Designing a nanobody against a Moritella HPt domain

The target is an HPt domain-containing protein from Moritella: MESTIINESVFSQLLVDVGEEMLPALVAVFNEETTERISDLQNLMVNIDNNKVAQSCHSIKSSAGTYGALIVQQHAEELEVMAKSNSTGEVQLKLPLLISSLQDAINALALRCD

The starting binder is a nanobody of 123 residues: EVQLVESGGGLVKPGGSLRLSCAASGFRFIFFQMAWFRQAPGKEREFVSAINVPGSKYYADSVKGRFTISRDNAKNSLYLQMNSLRAEDTAVYYCARSPGPFGGVKEEDFEYWGQGTLVTVSS

A model of the two together, with the target as the first chain:
Amino acid sequence: MESTIINESVFSQLLVDVGEEMLPALVAVFNEETTERISDLQNLMVNIDNNKVAQSCHSIKSSAGTYGALIVQQHAEELEVMAKSNSTGEVQLKLPLLISSLQDAINALALRCD
Amino acid sequence: EVQLVESGGGLVKPGGSLRLSCAASGFRFIFFQMAWFRQAPGKEREFVSAINVPGSKYYADSVKGRFTISRDNAKNSLYLQMNSLRAEDTAVYYCARSPGPFGGVKEEDFEYWGQGTLVTVSS
Repeated sequence: MESTIINESVFSQLLVDVGEEMLPALVAVFNEETTERISDLQNLMVNIDNNKVAQSCHSIKSSAGTYGALIVQQHAEELEVMAKSNSTGEVQLKLPLLISSLQDAINALALRCD
Repeated sequence: EVQLVESGGGLVKPGGSLRLSCAASGFRFIFFQMAWFRQAPGKEREFVSAINVPGSKYYADSVKGRFTISRDNAKNSLYLQMNSLRAEDTAVYYCARSPGPFGGVKEEDFEYWGQGTLVTVSS
């Protein structure tokens, strides 16, 4: 469960790069920012704005990749492409998948740093 | 809300120096990679320098050895020391924030931007 949500190799490299002492605070910041991104995405589901979806997905893709949330990264990349193509119906269908994977990543990271 | 406010631009002769500042607010500054970009008239915005959370610094080839990026986490401020300025350094300089502690340094890898400060290098 945890190993498939957060890639161990990527997360271990993050730990090396920032150090054990900083990692809990850094994860807390990621979770705070990601919670706000989830709220923004939920609002976008009410009235799709493809440009805002693409911008949010691009930021999510970069942030998630850093923490090893590769399923999130994949969903964000796919959604970014759909939004840039103005594929509004597919964006509407796929947004819940991204939101669910973001929630999973928040929970998995919290368990690793308590 | 995230805010980035650049200052320190101005007119300087070739060979001169300037120090740019970027005041950051609305986020926990120390946990984010920060960068400087610039846009010359009629050109695309281009990467100048970045500093990530572990403290690694990156520079475009055109500015290596002349520009130095730094940050003061206590003051929530990013700096760019520009020495040995040349006419081709004339541009609007922008402060930018990454969505995380490190990552790519392309324009699309940054999500928040300041309004910019103009640097003019002219005889």

Residues are numbered sequentially along each chain, not by an antibody scheme. The site is mostly helical. The binder's CDR1 covers the target's hydrophobic Met22, Ala25, Leu26 and Val29, with CDR2 alongside at Met22. CDR3 reaches Leu14, the charged Asp17, Glu33 and Arg37, and a polar stretch from His58 to Thr66.

All structures and binding changes here are computed, not measured. Each trial makes one mutation in the current lead, the best design so far.

The binder's Glu111, in CDR3, forms a salt bridge with the target's Arg37 and a hydrogen bond with Ser59, but lies near the like-charged Glu33. How does E111D compare with the current lead in predicted affinity? It matches closely and is not kept. The shorter aspartate preserves both bonds and avoids Glu33, so either acid seems to serve.

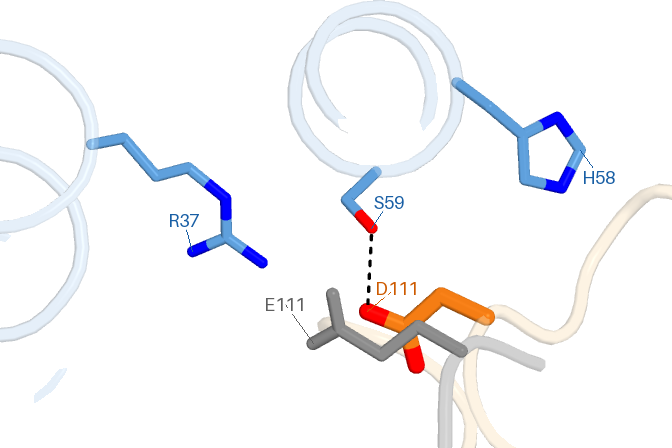
E111D is shown with the old side chain in gray, the new one in orange, and the target's Arg37, His58 and Ser59 in blue. These views use one predicted model apiece and draw its polar contacts as dashes; the description keeps to bonds found in a majority of the models.

Pro101 in CDR3 rests against the target's Leu26 and Thr66. Does P101F give better predicted affinity? No, poorer, so proline stays. Phenylalanine holds both contacts and adds the target's Leu14 and Val18, which does not explain the loss. Perhaps the loop depends on proline's rigid backbone.

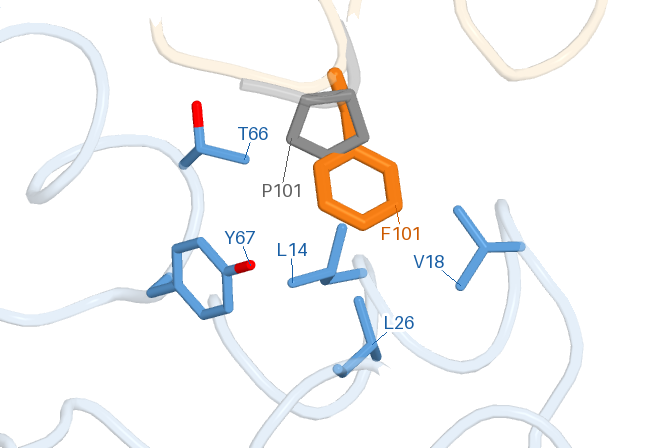
P101F is shown with the target's Leu14, Val18, Leu26, Thr66 and Tyr67.

Glu108 in CDR3 lies against the target's His58 and makes a backbone hydrogen bond to it. Would E108N be a stronger or weaker candidate? Neither; it is predicted to be equivalent and is set aside. Asparagine makes the same contacts, which apparently need no negative charge.

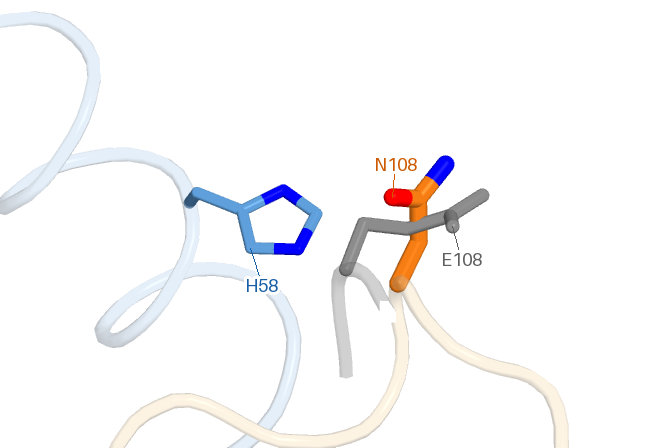
E108N is shown beside the target's His58.

Next along CDR3, Asp109 only grazes the target's His58. What is the likely effect of D109L? A loss in predicted binding, so aspartate remains. Leucine merely brushes the target's His58 and Ser62, and a greasy side chain may be poorly suited to these polar neighbors.

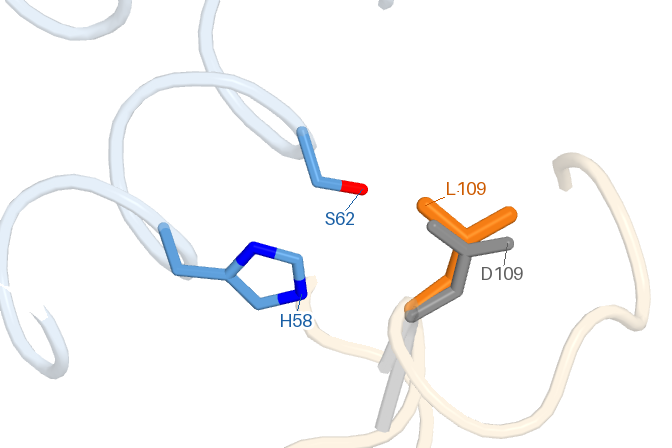
D109L is shown with the target's His58 and Ser62.

Pro54 in CDR2 makes only faint contact with the target's Asp17. Is P54K a gain, a loss or neutral? A predicted gain, and the variant becomes the current lead. Lysine settles against Asp17, probably helped by its longer reach and complementary charge.

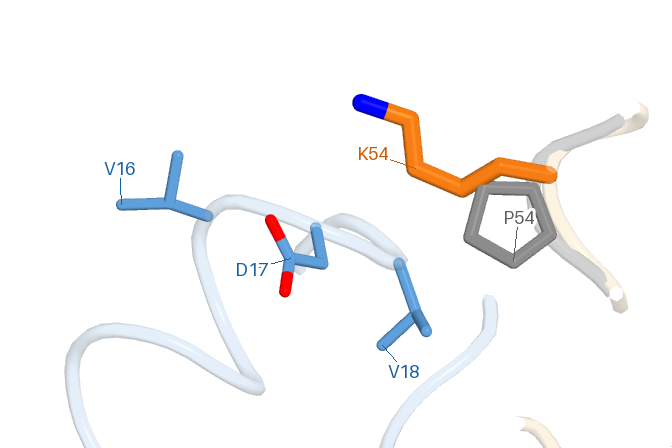
P54K is shown with the target's Val16, Asp17 and Val18.

Lys106 in CDR3 has no lasting contact with the target. Which is expected to bind more tightly, the K106D variant or the current lead? The variant, so Asp106 is carried forward with Lys54. Aspartate makes no consistent contact either. Elsewhere, the binder's Val53 meets the target's Val18, while its Pro101 and Phe102 leave Leu26 and Val18, respectively. These shifts offer no clear explanation, and the effect may be indirect.

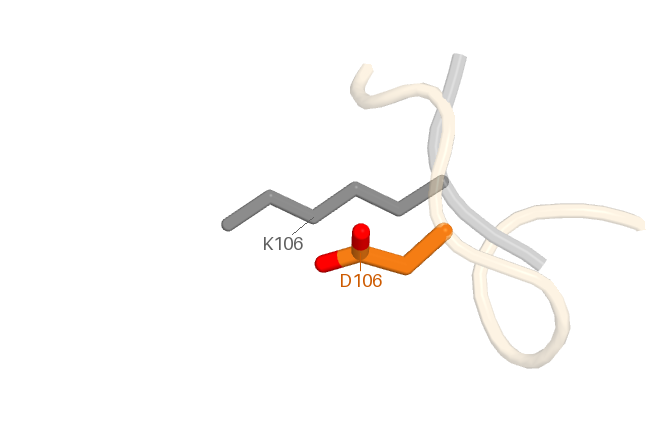
K106D is shown with no target residue near enough to draw.

Gly103 in CDR3 lightly touches the target's Ser62. How does G103S measure up to the current lead? Predicted affinity is much the same, and glycine stays. Serine also just skims Ser62, so its hydroxyl seems to add little.

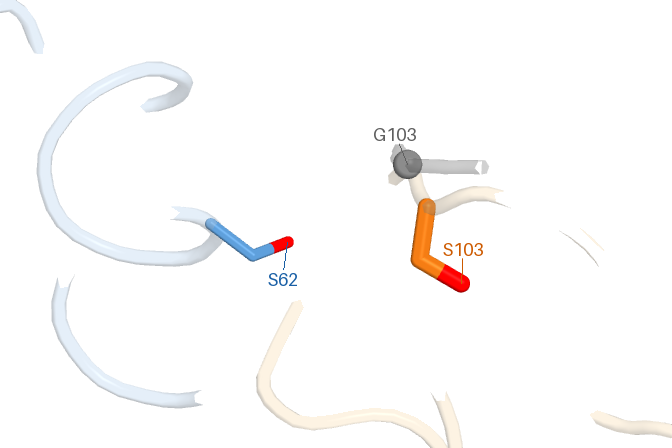
G103S is shown beside the target's Ser62.

Arg28 in CDR1 leans on the target's Val29 and forms a salt bridge with Glu32. Does R28T improve predicted affinity? No, it is about equal, and the lead is unchanged. Threonine keeps the Val29 contact without the bridge, suggesting that this charge pair contributes little.

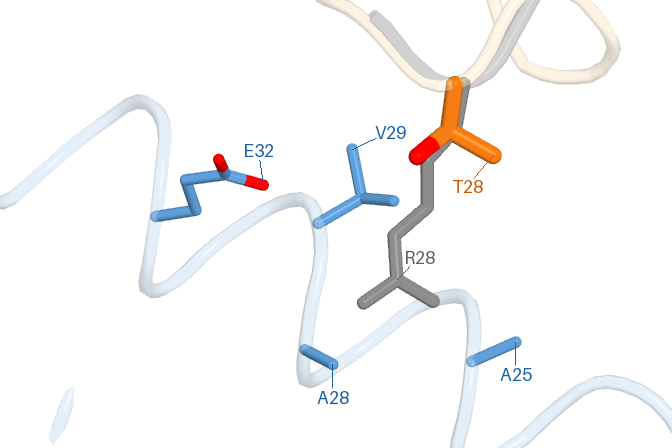
R28T is shown with the target's Ala25, Ala28, Val29 and Glu32.

R28K replaces the same arginine, beside the target's Val29 and Glu32, with another positive residue. Is this a stronger or weaker candidate? Neither, by prediction, so arginine stays. Lysine touches Val29 but does not pair with Glu32: conserving a charge need not conserve a salt bridge.

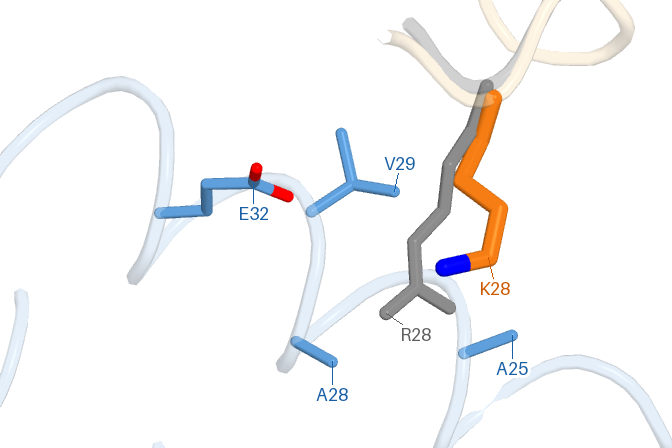
R28K is shown with the target's Ala25, Ala28, Val29 and Glu32.

Gly100 in CDR3 makes no stable contact with the target. What is G100A likely to do? It brings a predicted gain in binding and joins the current lead. Alanine sits against the target's Ser62, though the binder's Phe102 loses contact with Asp17. The added methyl group may fill a small gap, steady the loop, or both.

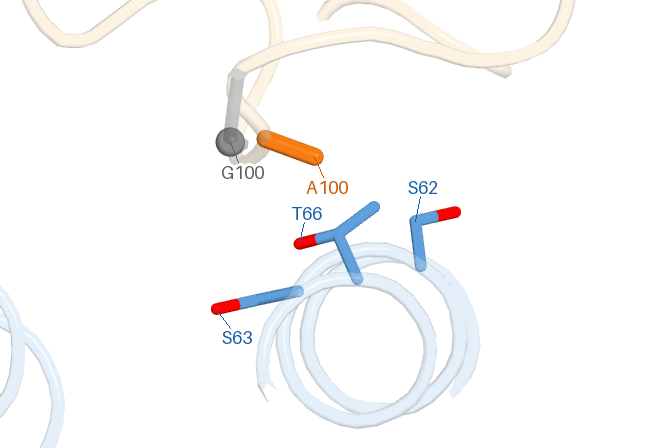
G100A is shown with the target's Ser62, Ser63 and Thr66.

The neighboring Pro99 in CDR3 rests on the target's Ser59. Would you call P99A a gain, a loss or neutral? It is predicted to be neutral and is not adopted. Alanine keeps the Ser59 contact, so the proline ring appears dispensable here.

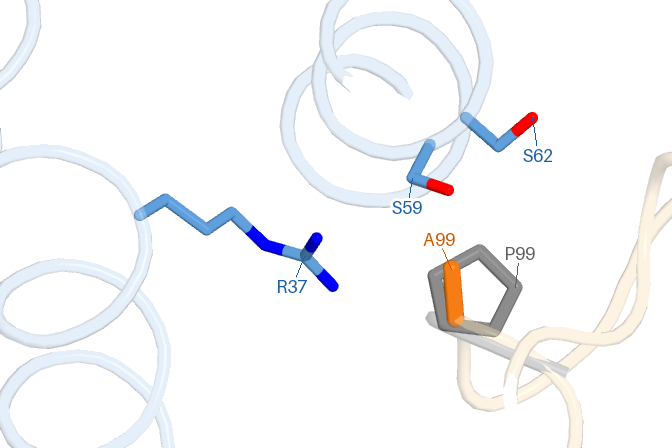
P99A is shown with the target's Arg37, Ser59 and Ser62.

R28P puts a rigid, uncharged ring in place of the CDR1 arginine that contacts the target's Val29 and Glu32. Which is modelled to bind more tightly, this variant or the current lead? They look equivalent, and the lead stands. Like threonine and lysine, proline retains only the Val29 contact, again suggesting that the salt bridge is optional.

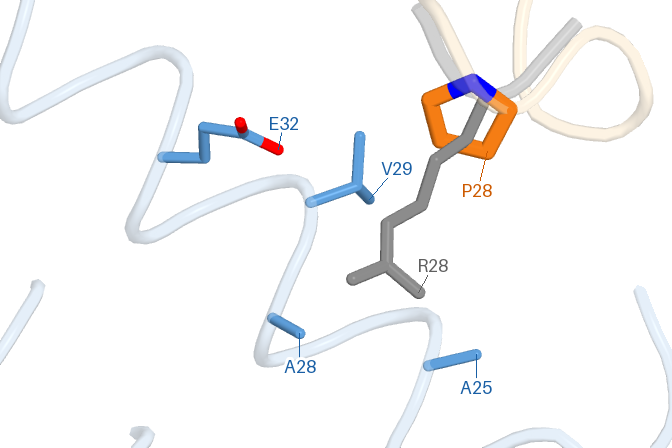
R28P is shown with the target's Ala25, Ala28, Val29 and Glu32.

Arg97 in CDR3 forms a salt bridge with the target's Glu33, close to the like-charged Arg37. How does R97K compare with the current lead? Its predicted affinity falls short, so arginine is retained. Lysine keeps the bridge and avoids Arg37, so the local contacts do not account for the drop. Arginine's broad, flat tip may hold Glu33 better, or it may matter that the binder's Phe31 loses contact with the target's Val18.

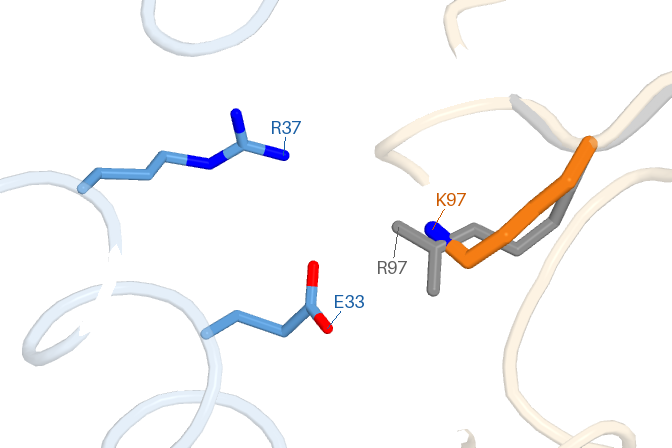
R97K is shown with the target's Glu33 and Arg37.

In the current lead, Glu108 of CDR3 simply lies against the target's His58. Does reversing its charge with E108R give better predicted affinity? No, about equal, and glutamate stays. Arginine adds a hydrogen bond to His58 and a salt bridge with the target's Glu80, but also approaches its Lys84. Attraction and repulsion may cancel, or, as asparagine also suggests, this side chain may matter little.

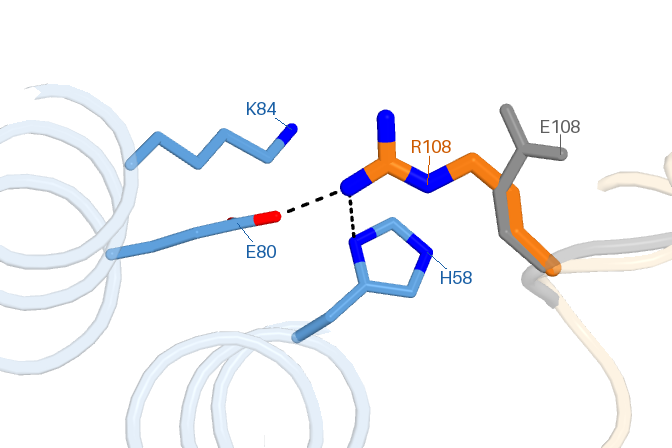
E108R is shown with the target's His58, Glu80 and Lys84.

Phe32 in CDR1 presses against the target's Val29 and Glu33. Would F32Y, which adds a hydroxyl, make a stronger or weaker candidate? Far weaker, by prediction, and it is dropped. Tyrosine hydrogen-bonds to Glu33 but loses Val29. Accommodating the hydroxyl probably shifts the ring off a hydrophobic contact worth more than the new bond.

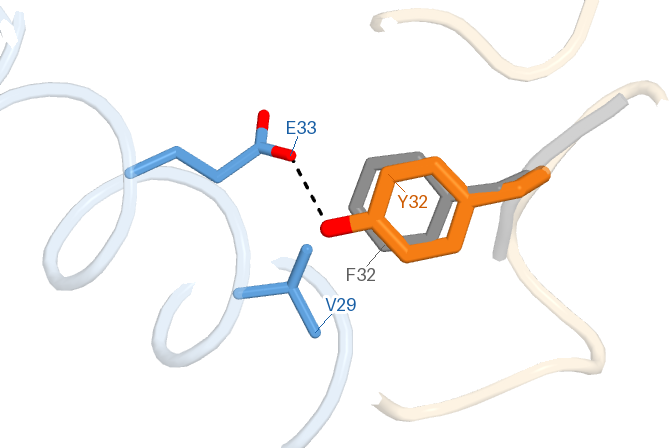
F32Y is shown with the target's Val29 and Glu33.

Asp109 of CDR3 now forms a hydrogen bond with the target's His58. What is the likely effect of D109Y? A large loss in predicted binding, so the lead holds. Tyrosine gives up that bond and lies on the target's Ser62. The binder's Ala100 moves from Ser62 to Thr66, which its Pro101 and Phe102 no longer touch. As with leucine, removing a small polar residue seems costly, and the bulky ring may also displace the loop.

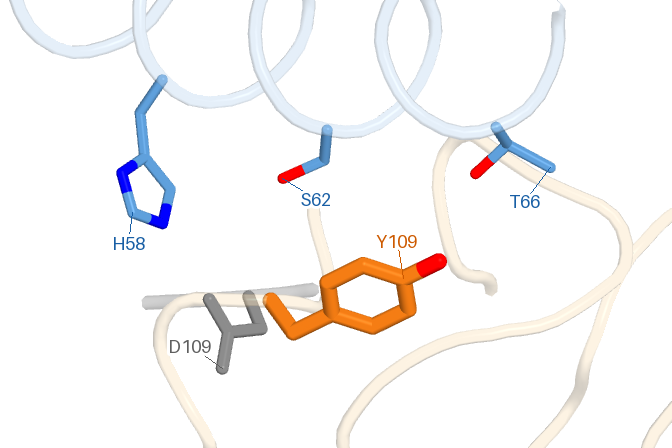
D109Y is shown with the target's His58, Ser62 and Thr66.

The best design overall carries P54K, K106D and G100A, and is predicted to bind far better than the start: EVQLVESGGGLVKPGGSLRLSCAASGFRFIFFQMAWFRQAPGKEREFVSAINVKGSKYYADSVKGRFTISRDNAKNSLYLQMNSLRAEDTAVYYCARSPAPFGGVDEEDFEYWGQGTLVTVSS

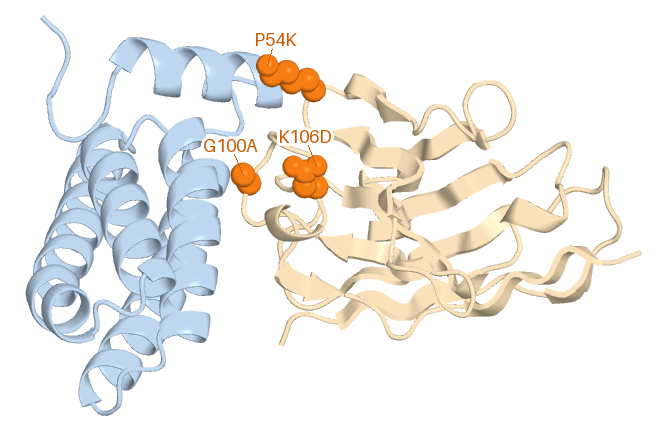
The final complex is shown with the target in pale blue, the binder in pale orange, and the side chains changed by P54K, G100A and K106D as orange spheres.

The predictions favor a binder that covers this target's hydrophobic patch with nonpolar rings and meets nearby charges with opposite ones. In the confidently modelled final interface, the binder's Phe31, never varied here, spans the target's Val18, Met22, Ala25, Leu26 and Val29, and its Phe32 also rests on Val29. Its Lys54 pairs with the target's Asp17, Arg97 with Glu33, and an acid at position 111 with Arg37.

Within CDR3, the predictions favor compact residues at positions 99 to 101, against the target's Ser59, Ser62 and Thr66, with alanine preferred to glycine at 100. They also favor aspartate at 109, beside the target's His58, and at 106, for less evident reasons. Binder positions 28, 99, 103 and 108 tolerate the substitutions tried. The changes to avoid are tyrosine at 32, lysine at 97, phenylalanine at 101, and leucine or tyrosine at 109, even where they offer new contacts.